The starting design is a 73-residue helical minibinder against Cro s 1, a pollen allergen from Crocus sativus.

Target: ENHFKVQGMVYCDTCRIQFMTRVSTIMEGATVKLECRNITAGTQTFKAEAVTDKVGQYSIPVHGDFQDDICEIELVKSPNSECSEVSHDVYAKQSAKVSLTSNNGEASDIRSANALGFMRKEPLKECPEVLKELDLYDVKAN

Starting design: SEYEREFRAGARAALELKKSGPTEEQLQAYVDKFQEKANELGPLTDSEEGIEDFLYVMMALSLFQALLQRVQQ

This is the structural model for those sequences.
């Protein structure tokens, strides 16, 4: 029987840019959901929630093989009202996909998901300088 | 620290790739590199230096993951 551990991180996206910067903060106490759905039937085959620890990481044990599913981590609840916005735009939805099968050539039972960020309603005043330092200020922060 | 240098090197590499129009394969290689370093650090310790090192690695990883996502769109 397959045993996976899904791991990931949640941060406060203080610049609304969808990645961490030097002005991002880790988020303890953020709630995420792992959900798997069968590709053909569209039915939910797995669901679990987790809460991030003191360093913004969560860990979700999963048993089984989900070769025929799409599995995604989604943000659910922020512990910080000032950093709680999640994009619901169809083209900018914030989720992280994971492959939960032993048939993908991955030897480890650890499955790492991309970091996800709740957004501040307004970017920090420092954000233009931060993006300029990375030569990324032409990235749209909508 | 070693991890601060890795972050700075990663940021410089990202800027160079942006100038040249990075390929998906190049970006995936950087993602794999920083994911491996994050795994080497393992679960965070309660030391402040260990947490700082982990955060530097995670910032680099997050940056390359974002760049990879944009290329794939």
């Amino acid at each position: 029987e397959n045993h996976f551990k899904v791991q990931g991180m949640v941060y406060c996206d203080t610049c609304r840019i969808q990645f961490m910067t030097r002005v991002s903060t880790i988020m303890e106490g953020a709630t995420v959901k792992l959900e798997c759905r069968n590709i053909t039937a569209g039915t939910q085959t797995f669901k679990a929630e987790a809460v991030t620890d003191k360093v913004g990481q969560y860990s979700i044990p999963v048993h089984g093989d989900f070769q025929d599913d799409i599995c995604e981590i989604e943000l659910v609840k922020s512990p910080n009202s000032e950093c709680s916005e999640v994009s619901h735009d169809v083209y900018a939805k914030q989720s992280a996909k994971v492959s939960l099968t032993s048939n993908n050539g991955e030897a480890s039972d650890i499955r790492s998901a991309n970091a996800l960020g709740f957004m501040r309603k307004e970017p920090l005043k420092e954000c233009p300088e931060v993006l300029k330092e990375l030569d990324l200020y032409d990235v749209k922060a909508n | 620290s070693e991890y601060e240098r890795e972050f700075r090197a990663g940021a410089r590499a990202a800027l160079e790739l942006k100038k040249s129009g990075p390929t998906e394969e190049q970006l995936q290689a950087y993602v794999d590199k920083f994911q491996e370093k994050a795994n080497e650090l393992g679960p965070l310790t309660d030391s402040e230096e260990g947490i700082e090192d982990f955060l530097y690695v995670m910032m680099a990883l997050s940056l390359f993951q974002a760049l990879l996502q944009r290329v794939q769109q």

Binder helix 3 lies across the target's Met9, Phe19, Met20 and Val55, while helix 1 meets the target's Leu134 to Asp138. All structures and binding effects here are model predictions, so experiments might show something different.

## Mutant 1: L15I, K18N, L63I

In binder helix 1, Leu15 rests against target Leu134 and Asp135, while Lys18 touches target Leu136, hydrogen-bonds to the Asp135 backbone and forms a salt bridge with Asp138. In helix 3, Leu63 contacts target Phe19.

With all three substitutions, predicted binding is probably weakened relative to the start, which remains the current lead. No reliable pose emerges. Asparagine may be too short to replace lysine, but no substitution can be blamed individually.

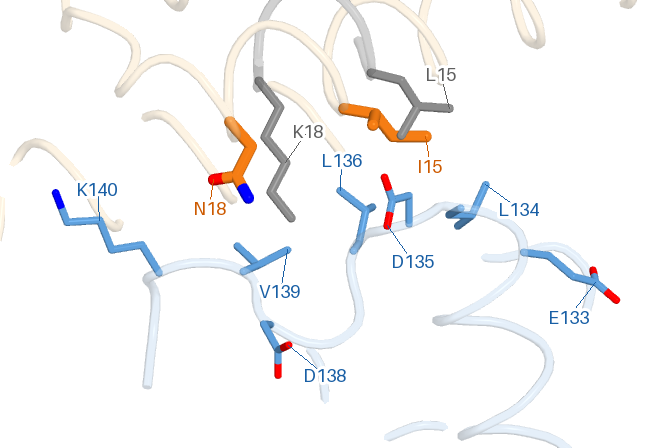
L15I and K18N near target Leu134, Asp135, Leu136 and Asp138, with old side chains gray, new ones orange and target residues blue. Only one of the repeated predictions is pictured each time, with dashes for its possible hydrogen bonds; the text goes by what most predictions agree on, which may be fewer bonds.

## Mutant 2: M58R

Binder Met58, in helix 3, lies against target Met9. The predicted effect of M58R is to weaken binding. The mutant cannot be placed with confidence; a likely reason is the cost of burying a charge against a nonpolar surface.

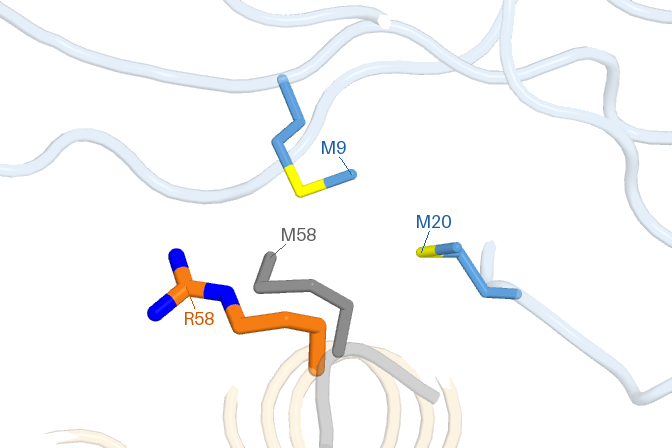
M58R beside target Met9 and Met20.

## Mutant 3: M59S

The neighboring binder residue, Met59, covers target Met20 and Thr21. The M59S mutant is expected to bind less avidly than the current lead. Its pose is uncertain, but small, polar serine presumably leaves empty the space that methionine fills.

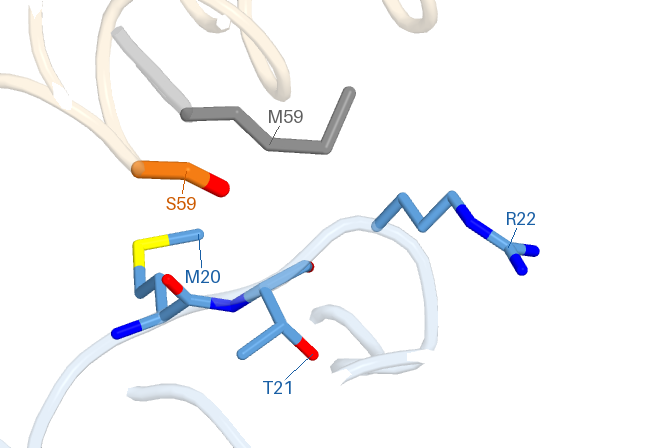
M59S beside target Met20, Thr21 and Arg22.

## Mutant 4: R70A

Late in binder helix 3, Arg70 touches target Val139. Against the current lead, R70A is computed to be about equivalent and is not kept. Alanine only grazes target Tyr91. Elsewhere, some contacts lapse and binder Arg12 gains a salt bridge to target Asp135. The long side chain at position 70 seems dispensable.

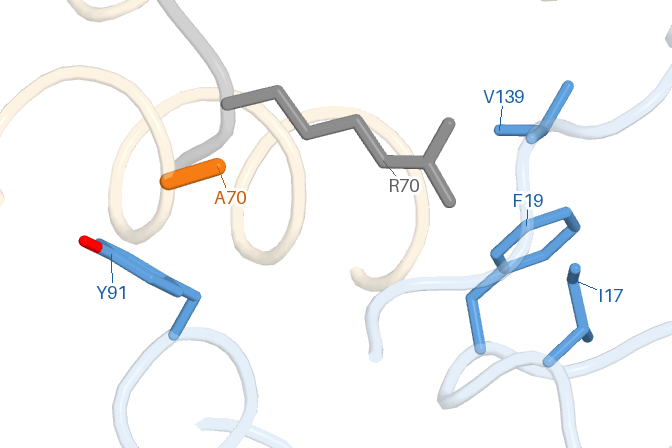
R70A among target Ile17, Phe19, Tyr91 and Val139.

## Mutant 5: L55M

Binder Leu55, in helix 3, sits against target Met9 and Ile26. Per the model, L55M does not appreciably alter affinity, so leucine stays. Methionine retains both partners and adds target Met20, suggesting that either hydrophobic side chain serves this patch.

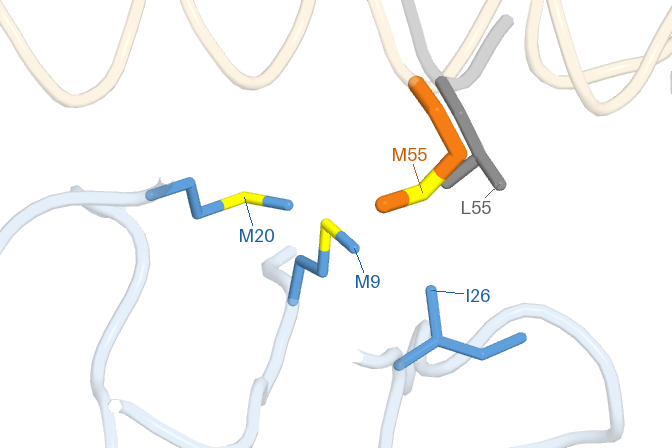
L55M beside target Met9, Met20 and Ile26.

## Mutant 6: F7Y, G42Y, I51E

Binder Phe7 in helix 1 and Gly42 in helix 2 make no lasting contact with the target; Ile51 in helix 3 touches target Val55. Predicted binding is greatly improved, and this triple mutant becomes the current lead.

Tyr42 hydrogen-bonds to target Asp53 and lies against Val55 and Gln57. Binder Glu51 still contacts Val55, and Tyr7 merely brushes target Leu134. A ring with a hydrogen-bond donor, where glycine offers no side chain, plausibly helps, although the gain belongs to the three substitutions together.

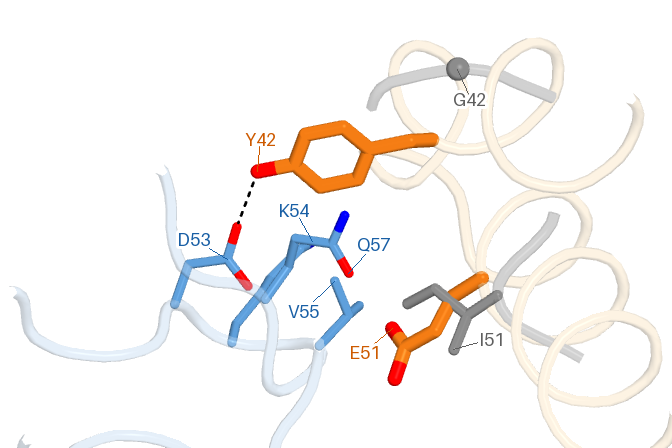
G42Y and I51E near target Asp53, Lys54, Val55 and Gln57.

## Mutant 7: M58Q

Binder Met58, still against target Met9, now becomes glutamine. The modelled effect is to leave binding about as it is, and the lead stands. Gln58 contacts target Met9 and Met20. Since neutral glutamine is tolerated, arginine's problem is probably charge or size rather than polarity alone.

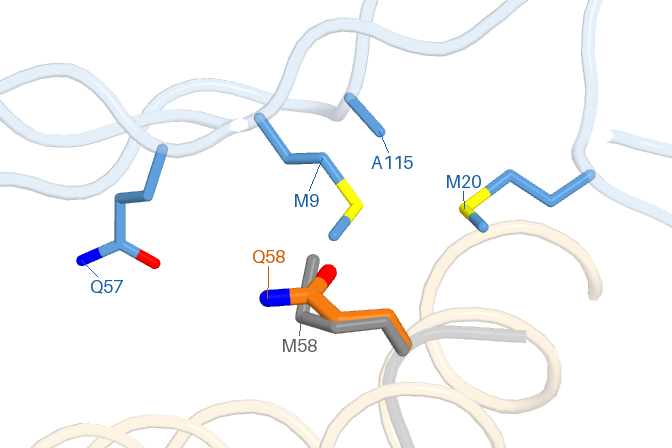
M58Q among target Met9, Met20, Gln57 and Ala115.

## Mutant 8: D46Q, F54S, Q65I

Asp46, in a binder loop, skims target Lys54. In helix 3, Phe54 covers target Met9 and Val55, while Gln65 hydrogen-bonds to target Asn114 and the Ala115 backbone.

This mutant is expected to bind far less avidly than the current lead. It has no dependable pose. Removing an aromatic ring from a hydrophobic patch is a plausible cause, though F54S is not tested alone.

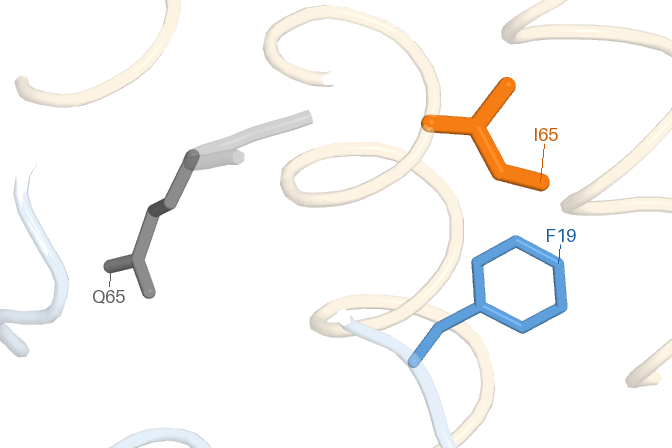
Q65I with target Phe19, showing the old binder laid onto the new pose.

## Mutant 9: K18V

Binder Lys18 hydrogen-bonds to the backbone of target Asp135 and touches Leu136. K18V and the current lead are roughly equivalent in predicted binding, so lysine stays. Valine contacts target Tyr137 instead. New salt bridges, from binder Arg8 to target Glu133 and binder Glu51 to target Lys54, may offset the lost hydrogen bond.

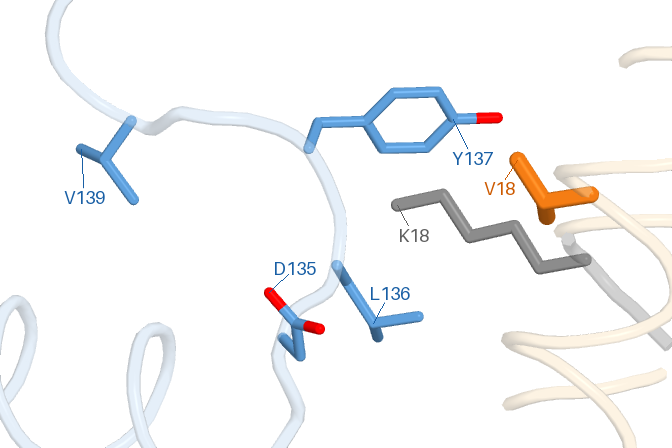
K18V near target Asp135, Leu136 and Tyr137.

## Mutant 10: Y42H, M58V, R70V

Binder Tyr42 engages target Asp53, Val55 and Gln57; Met58 contacts target Met9; and Arg70 lightly touches target Ile17 and Val139. Per the model, these substitutions together hardly alter affinity, and none is carried forward.

His42 keeps the Asp53 hydrogen bond and the Gln57 contact but loses Val55. Val58 reaches target Met9 and Met20, and Val70 meets target Tyr137. Histidine may do much of tyrosine's job, though gains and losses could be cancelling.

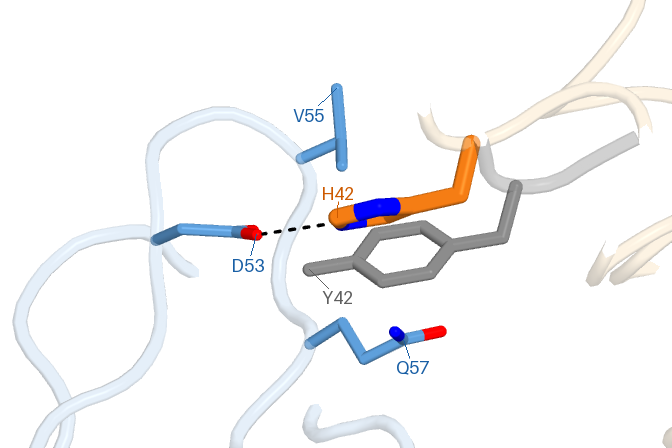
Y42H beside target Asp53, Val55 and Gln57.

## Mutant 11: Q65S

Binder Gln65, which hydrogen-bonds to target Asn114 and Ala115, is shortened to serine. Predicted binding is essentially unchanged, as is the lead. Serine loses both bonds and scarcely reaches Asn114. Those bonds may be worth little because water can replace them, which adds to the suspicion of F54S in mutant 8.

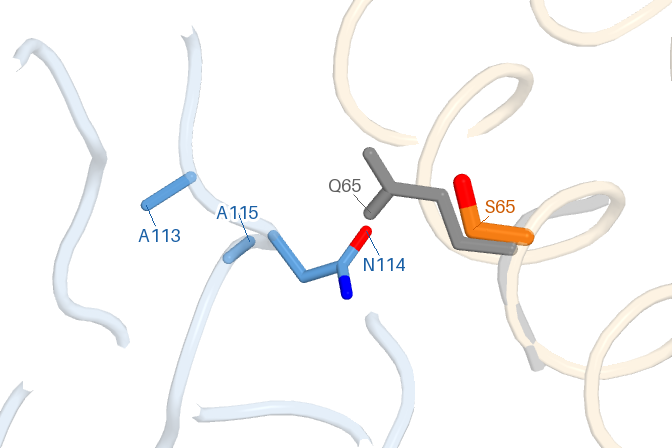
Q65S near target Ala113, Asn114 and Ala115.

## Mutant 12: L15V

Binder Leu15 rests on target Leu134 and Asp135. The predicted effect of L15V is to strengthen binding, making this the current lead. The smaller valine retains only Asp135, so the contacts do not explain the improvement.

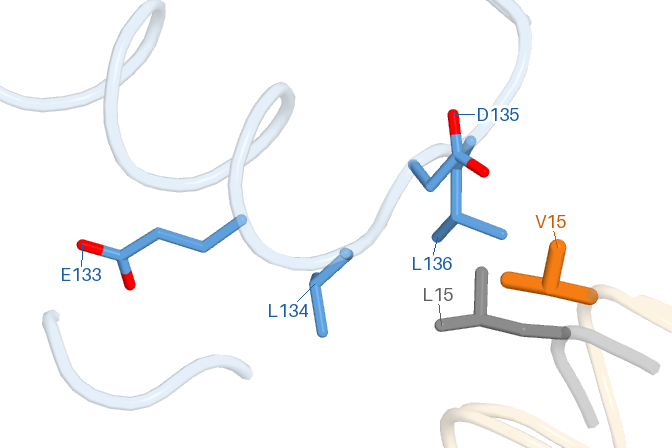
L15V beside target Leu134, Asp135 and Leu136.

## Mutant 13: V15K

Binder Val15, touching target Asp135, now becomes lysine. The V15K mutant is expected to bind more avidly than the current lead and replaces it.

Lys15 stretches along target Leu134, Asp135 and Leu136. Its long hydrocarbon stem likely suits the leucines, and its charge may suit the acidic neighborhood, although no salt bridge appears. Shifts elsewhere may also matter: binder Leu63 reaches target Leu136, and Gln69 hydrogen-bonds to the backbone of target Lys93 and Ser95, while contacts with target Tyr91 disappear.

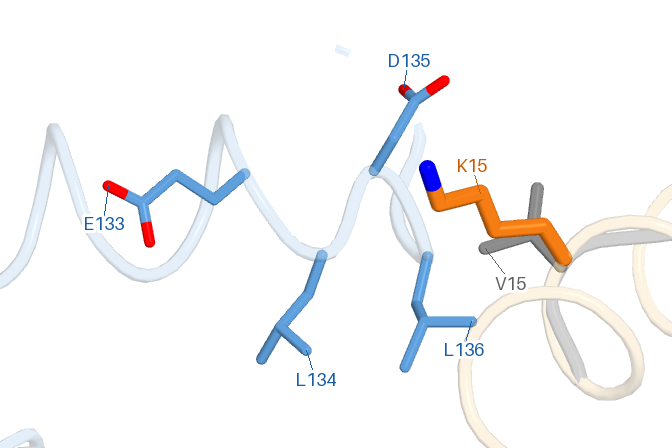
V15K beside target Leu134, Asp135 and Leu136.

## Mutant 14: A11V

Ala11, in binder helix 1, just reaches target Leu134. Against the current lead, A11V is computed to be about equivalent, and alanine stays. Valine sits more fully on Leu134 and the contacts with target Tyr91 return, but binder Gln69 loses its hydrogen bonds to the target backbone, perhaps an even trade.

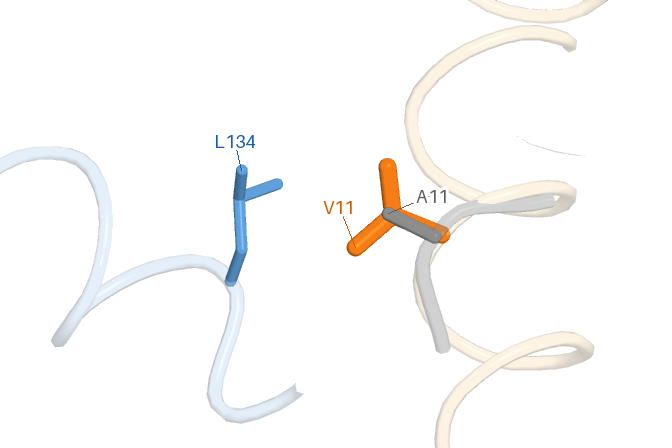
A11V beside target Leu134.

## What the target wants

The best design is mutant 13, which differs from the start by F7Y, L15K, G42Y and I51E. It has a confidently modelled interface and is predicted to bind far better than the start.

Final design: SEYEREYRAGARAAKELKKSGPTEEQLQAYVDKFQEKANELYPLTDSEEGEEDFLYVMMALSLFQALLQRVQQ

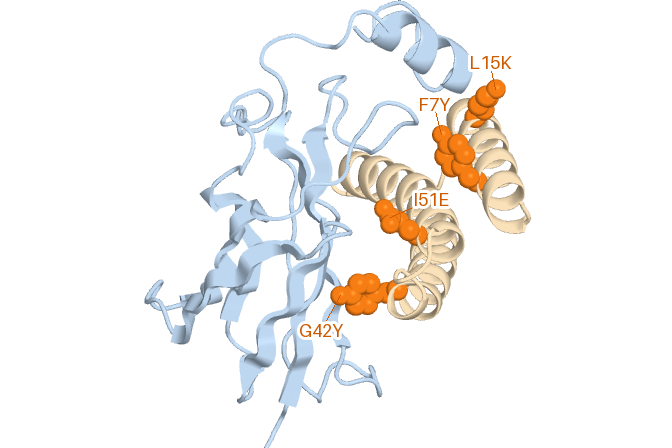
The final complex, with the target pale blue, the binder pale orange and side chains that differ from the start as orange spheres.

The predictions favor a hydrophobic face on binder helix 3, where Phe54, Leu55, Met58, Met59 and Leu63 cover target Met9, Phe19, Met20, Ile26 and Val55. Position 55 accepts leucine or methionine. Position 58 tolerates neutral glutamine, but arginine there is disfavored, as is serine at 59. Keeping the ring at 54 looks prudent, though that evidence comes from a combined mutant.

Around this core, the predictions favor Tyr7, Tyr42 and Glu51 as a set, with the ring at 42 hydrogen-bonding to target Asp53. At binder position 15, facing target Leu134 to Leu136, they prefer lysine to valine and valine to leucine. Single substitutions at binder positions 11, 18, 65 and 70 change little, so a contact gained or lost there need not change predicted affinity.